The starting design was a 94-residue helical minibinder set against an SRPBCC family protein. All structures here were computed, and each gain or loss in binding is a model's estimate, not a measurement.

Target sequence: MVEARSDVILPVSPEAAFAAVSDLDHADWLPAVRGVRHIGGPSGGVGARYEVEAGFVGRHLRGVLVCRELSPPRRLVMVLEEGLDLTITVDVAAAGGGCSVEIAARYSVGSGPLAGAVERASQGAARRETARACEQLAGRFGRKVNQQRPA

Starting binder: SKALQRRLLRAVEAGERLWAAEADAYGAAVGDEALHDAYLERQEATTKEHLVMAARLIFADDPDEEDNERYLQGLLARMTRFVARLRRRFRRNH

Predicted starting complex, target first:
Amino acid sequence: MVEARSDVILPVSPEAAFAAVSDLDHADWLPAVRGVRHIGGPSGGVGARYEVEAGFVGRHLRGVLVCRELSPPRRLVMVLEEGLDLTITVDVAAAGGGCSVEIAARYSVGSGPLAGAVERASQGAARRETARACEQLAGRFGRKVNQQRPA
Amino acid sequence: SKALQRRLLRAVEAGERLWAAEADAYGAAVGDEALHDAYLERQEATTKEHLVMAARLIFADDPDEEDNERYLQGLLARMTRFVARLRRRFRRNH
């Protein structure tokens, strides 16, 4: 079991940030994902299923993310339907005059003598992907400004 | 790179120690050559798959692709020999 997380402060309300992250038809803030397409279930609701294409270790992978929890404006949970035991969690909270967004990924590759080695080897990539998601989300709301640097 | 290859080797060595202990415990519990062989076959397949995955993750940005691939093939062959050793150990004890 591996968990990676990153957070970012955004200059928008929790409601605005959550609306953006929960709109998975336009999830260009997910850097590992090359494409997203709604294929079933209520769009923007629990049970929504999205076909995703992602780059991972030089491979194109196709999978289905399912919305497991949607609690506006606070929390979104997506799970990978098949393959890896992967859960992506987004938590949004008020912070100063804007919000804090935390993105976490939690996964397991199963059992076996080298399962832990696989998970440990993937830790850096998982941390990088959650950090990139936070950065791209910040870019979406700071488009053409991008001056969060002083912090 | 040699540092990344050593990192993968350390993971393999740790995995072999865990596997030897698990295989001995399983063999003692079942005491049956066919069941032990089937266990080792399943474990070998899964473990080799994980070795390839770990290697791809560890070597992802390393430009020494050919050298790293030869190293990985060597570790896969090492794993085949390791499994054969576990099988022989069970047969000696039963």

The binder's second helix made most of the contact. Its T47, H50, L51, M53, A54, L57 and I58 lay along a largely nonpolar target helix, from L114 to S122, while R56 and L57 reached the target loop around V57. From the binder's first helix, W19 rested against target P113.

## Candidate 1: L51F

Binder L51, in the second helix, leaned on target L114. Swapping it for phenylalanine was predicted to destabilize the complex severely. No reliable pose emerged, so poor room for the aromatic ring is only a possible explanation.

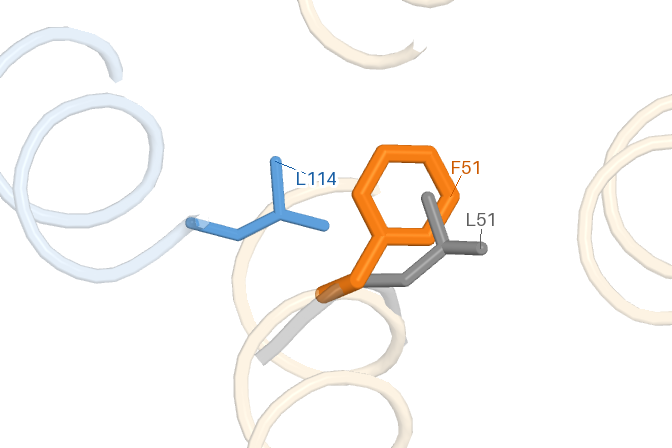
L51F laid onto the earlier pose, with the old side chain in gray, the new one in orange and target L114 in blue. These views use one predicted model apiece and draw its polar contacts as dashes; a bond that most other predictions lack is treated as absent in the text.

## Candidate 2: L18R

In the binder's first helix, L18 only grazed target P113. With arginine there, predicted affinity increased, and this became the best design so far. R18 donated a hydrogen bond to the P113 backbone, suggesting that a long polar side chain could use a carbonyl that leucine could not.

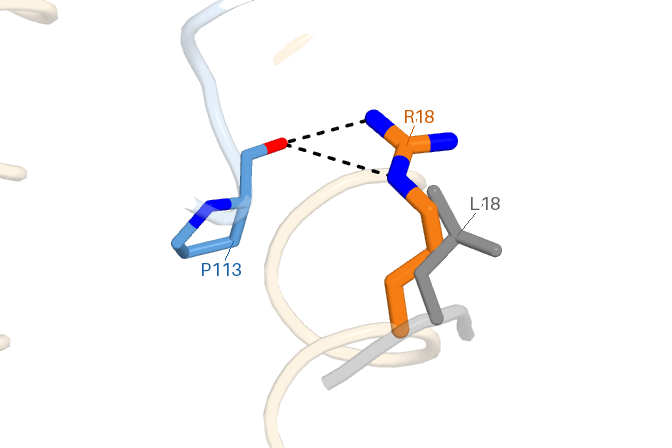
L18R beside target P113.

## Candidate 3: H50F

Binder H50 sat among target V109, L114, A115 and V118 and hydrogen-bonded to the V109 backbone. Phenylalanine in its place came out far behind in the prediction. The model could not place this binder with confidence, perhaps because the new ring lacks histidine's hydrogen-bonding nitrogens.

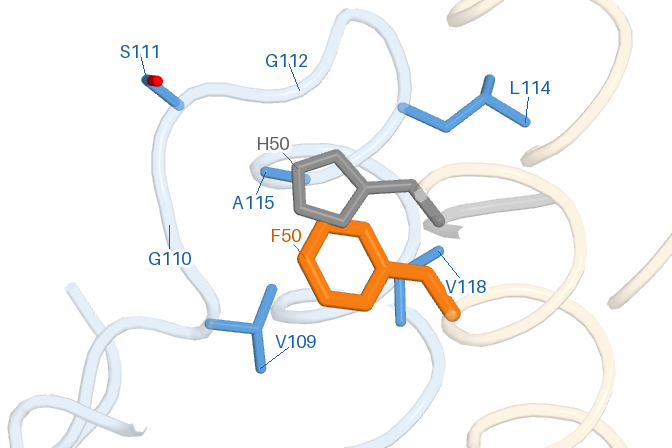
H50F with target V109 to G112, L114, A115 and V118.

## Candidate 4: W19F

This swap shrank the binder ring lying against target P113. It was predicted to impair binding. F19 still met the proline and R18 gained contact with it, but binder T47 lost its P113 contact and E49 its salt bridge to target R59. The larger tryptophan may help set how the binder sits.

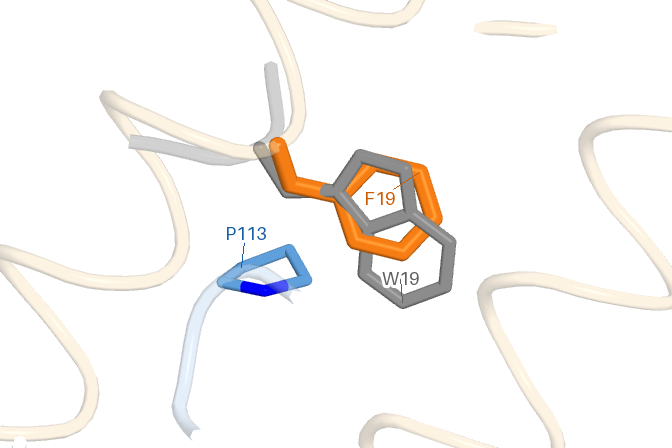
W19F next to target P113.

## Candidate 5: Y71H

Histidine replaced Y71, a residue of the binder's third helix with no lasting target contact. Predicted affinity was essentially unchanged, and tyrosine was retained. H71 did not engage the target either, as expected for a position away from the interface.

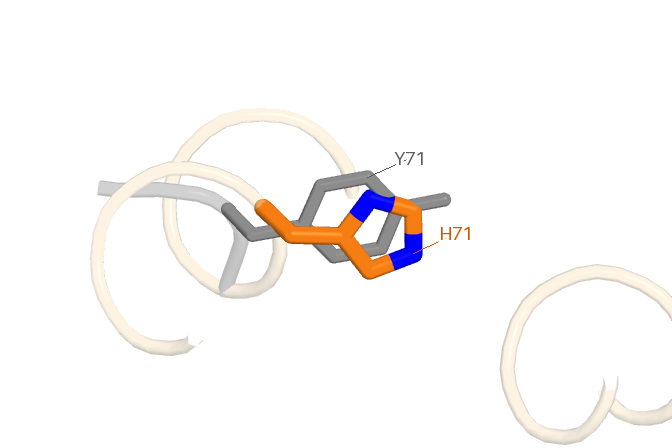
Y71H, with no target residue near enough to draw.

## Candidate 6: E49W

Binder E49, which formed a salt bridge with target R59, became tryptophan. The candidate came out level in the prediction and was not kept. W49 merely brushed target V109, so either the salt bridge contributed little or the new contact made up for it.

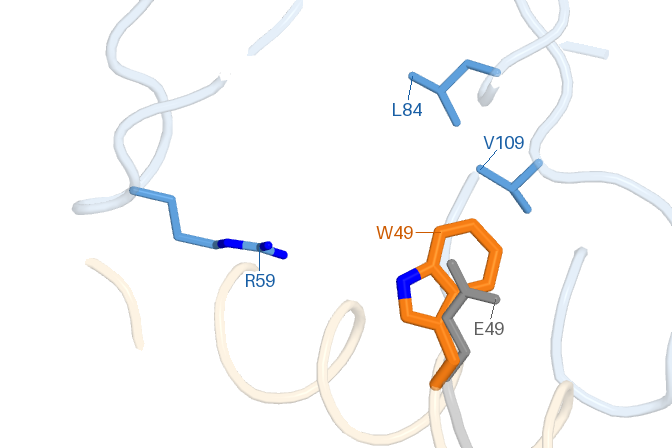
E49W with target R59, L84 and V109.

## Candidate 7: E41R/A54L/R56N

Three swaps fell in the binder's second helix, where E41 had no regular partner, A54 touched target V118 and R56 skimmed target G58. Together they were predicted to stabilize the complex, and all joined L18R in the best design so far.

R41 stayed out of contact, L54 covered target A117 as well as V118, and N56 settled against G58, hydrogen-bonding to its backbone. Fuller nonpolar packing and the new bond are both plausible causes, but no swap was tested alone.

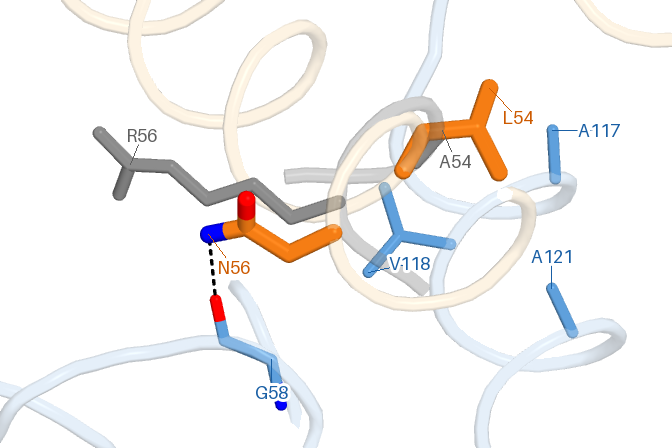
A54L/R56N with target G58, A117, V118 and A121.

## Candidate 8: M53L

Binder M53 spanned target R59 and V118. When it became leucine, predicted affinity decreased sharply. L53 kept only V118, and binder L57 lost touch with target G58. Methionine's longer, unbranched chain probably linked the target's helix and loop in a way leucine could not.

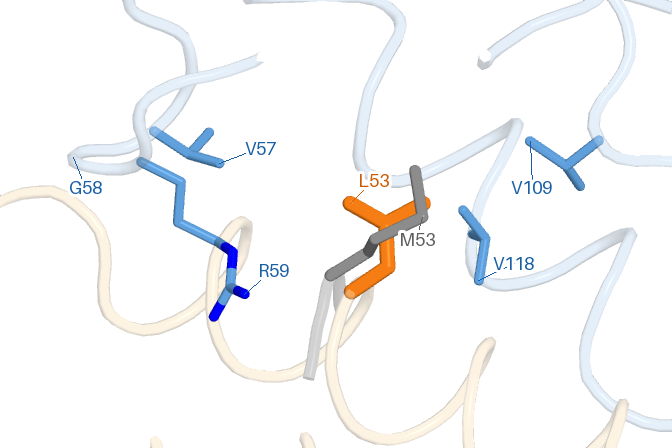
M53L among target V57, G58, R59, V109 and V118.

## Candidate 9: Q43R

Binder Q43 lay at the fringe of target G112 and P113. Arginine there left predicted binding about the same and was not carried forward. R43 drew closer to both residues and hydrogen-bonded to target S111, but the cost of desolvating and ordering a flexible side chain may have cancelled the benefit.

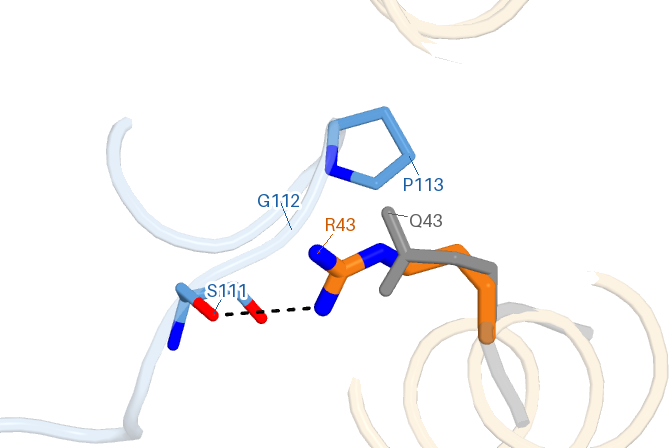
Q43R beside target S111, G112 and P113.

## Candidate 10: T47E/H50W/L57V

Before these swaps, binder T47 touched target P113 and L114, H50 occupied its site beside V109, and L57 contacted V57, G58, A121 and S122. The combination was predicted to impair binding greatly.

E47 gained a hydrogen bond to the target's L114 backbone, but W50 lost the bond to V109 and the contacts with L114 and A115. Binder V57 fell short of target G58, and N56 lost its bond there, although M53 gained contact with target V57. The lost backbone bonds may have mattered, but the blame cannot be assigned to one swap.

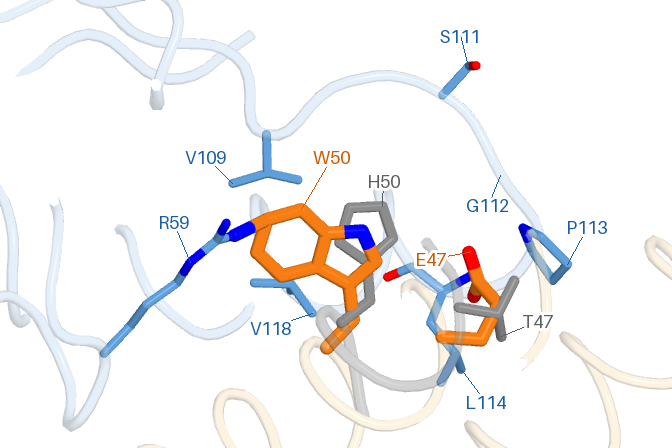
T47E/H50W with target residues including V109, P113, L114 and V118.

## Candidate 11: G15K

G15, in the binder's first helix, made only faint contact with target P113 and L114. The lysine variant came out behind in the prediction. K15 lay against P113, but R18 lost its hydrogen bond, which suggests that the added side chain disturbed the fit around this loop.

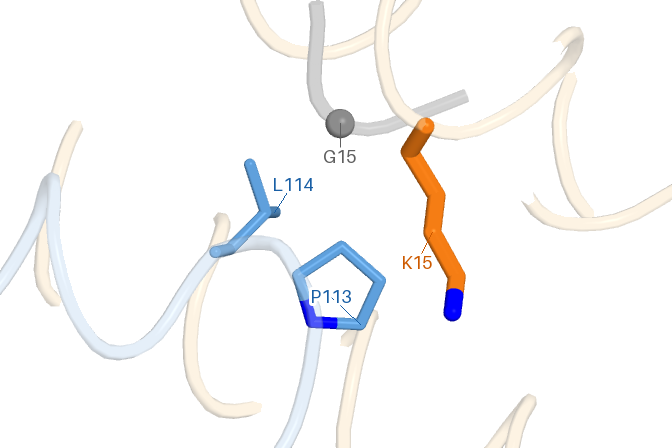
G15K near target P113 and L114.

## Candidate 12: G15M/M53A/N56E

This candidate altered the same binder glycine, along with M53, which bridged target R59 and V118, and N56, which bonded to target G58. Predicted affinity decreased.

M15 met target P113 and L114, while binder T47 lost P113. A53 retained R59 but not V118, and E56 made only glancing contact with G58 and R59, without the hydrogen bond. Any of these losses could have contributed.

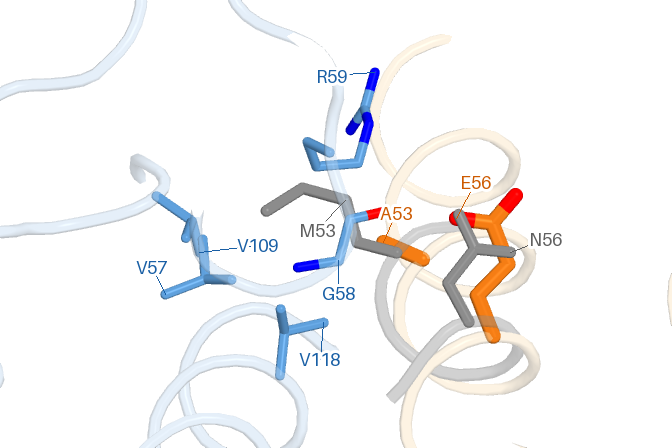
M53A/N56E with target V57, G58, R59, V109 and V118.

## Candidate 13: L51E

Glutamate replaced binder L51, the leucine resting on target L114. The swap was predicted to destabilize the complex strongly. The binder shifted, leaving E51 just within reach of target R128. The hydrogen bonds from binder R18 and N56 disappeared, as did T47's contact with P113. Burying a charge against leucine is costly, and together with L51F this suggests that the site depends on both nonpolar character and shape.

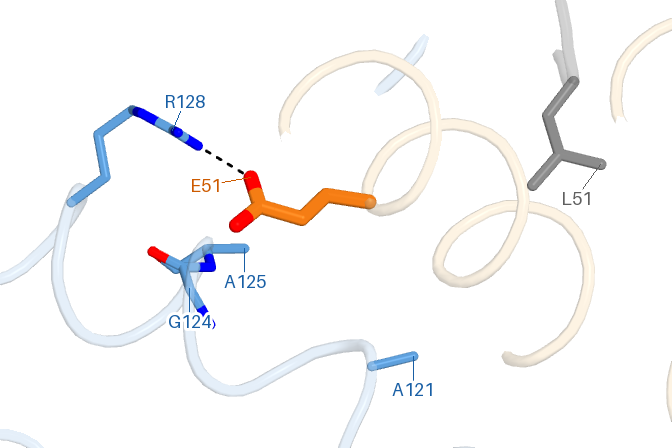
L51E, with the old binder laid onto the new pose, near target A121, G124, A125 and R128.

## Candidate 14: Q43V

Binder Q43, loosely adjoining target G112 and P113, was swapped for valine. The prediction showed no real change, so glutamine stayed. V43 rested on P113. Since arginine had also been neutral, this edge position seemed tolerant of quite different chemistry.

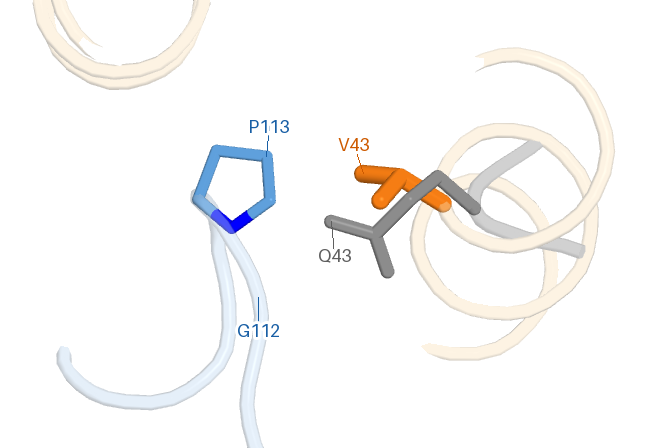
Q43V beside target G112 and P113.

## Candidate 15: G15F

Phenylalanine took the place of binder G15, which had scarcely reached target P113 and L114. This was predicted to impair binding. F15 contacted both, and binder M53 gained target G58, but T47 lost P113. As with lysine, bulk here apparently made new contacts at the expense of existing ones.

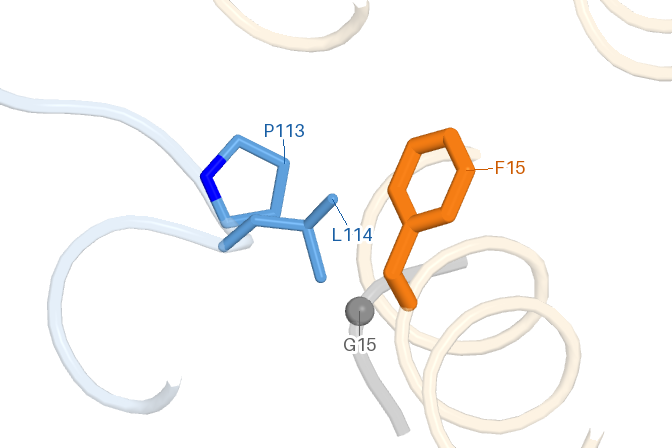
G15F with target P113 and L114.

## Candidate 16: V12I/T46A/L57M

Binder V12 and T46 lightly touched target L114 and S111, respectively, while L57 sat between the target's V57 loop and its helix. The triple swap came out behind in the prediction.

I12 closed on L114, A46 lost contact, M57 added V118 to leucine's partners, and binder M53 reached target V57. These mostly expanded contacts do not explain the result.

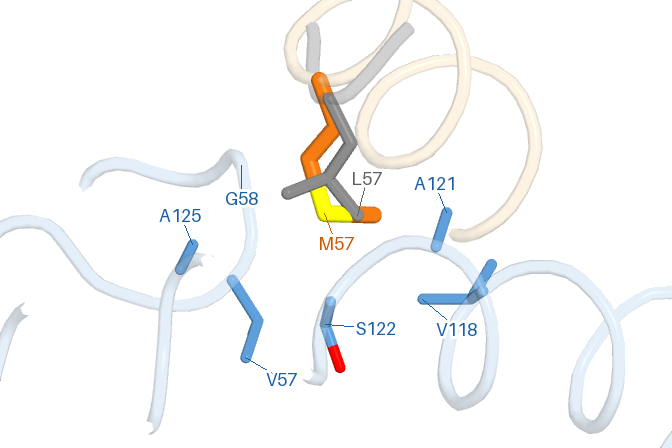
L57M among target V57, G58, V118, A121, S122 and A125.

## Candidate 17: G15S/R18M/L57F

Binder G15 bordered target P113 and L114, R18 bonded to the P113 backbone, and L57 touched V57, G58, A121 and S122. With all three swapped, predicted affinity decreased steeply.

S15 contacted P113 and L114, but M18 could not make arginine's hydrogen bond, and binder T47 lost P113. Both F57 and N56 lost contact with target G58. The hold on both target loops seemed to loosen, though the share of each swap is unknown.

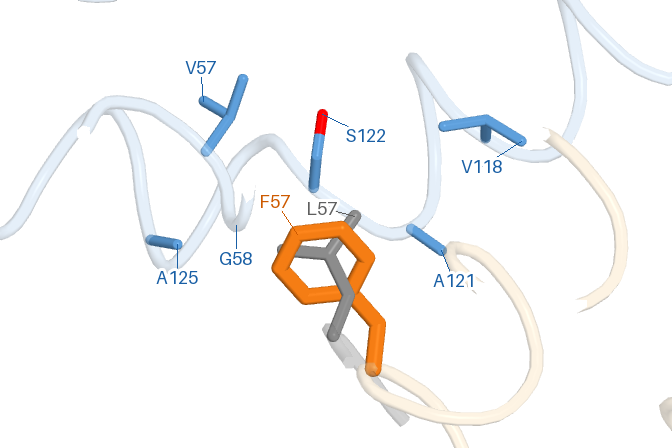
L57F among target V57, G58, V118, A121, S122 and A125.

## What the target wants from a binder

The best design overall was candidate 7, carrying L18R/E41R/A54L/R56N. It came out far ahead of the start in the prediction, with a confidently modelled interface.

Final binder: SKALQRRLLRAVEAGERRWAAEADAYGAAVGDEALHDAYLRRQEATTKEHLVMLANLIFADDPDEEDNERYLQGLLARMTRFVARLRRRFRRNH

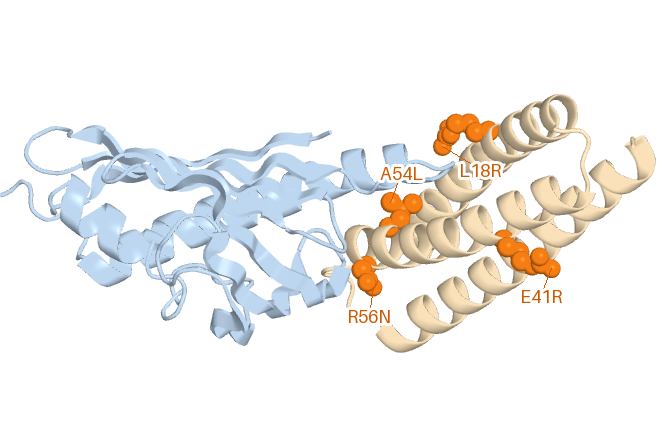
The final complex, with the target in pale blue, the binder in pale orange and side chains that differ from the start as orange spheres.

The predictions favor a closely fitted, mostly nonpolar binder face along the target helix from L114 to S122. Single swaps support leucine at binder position 51, hydrogen-bonding histidine at 50, long and flexible methionine at 53, and tryptophan at 19 against target P113. Binder T47, L54 and L57 complete this surface, although they were changed only in combinations.

Around that face, the predictions favor donors that reach the target's loop backbones: binder R18 to P113 and, less certainly, N56 to G58. Glycine fared best at binder position 15, while 43, 49 and 71 accepted the swaps tried without gain. The changes to avoid, by these predictions, are bulk at 15, a smaller ring at 19, phenylalanine at 50, an aromatic or acidic residue at 51, and a shorter side chain at 53.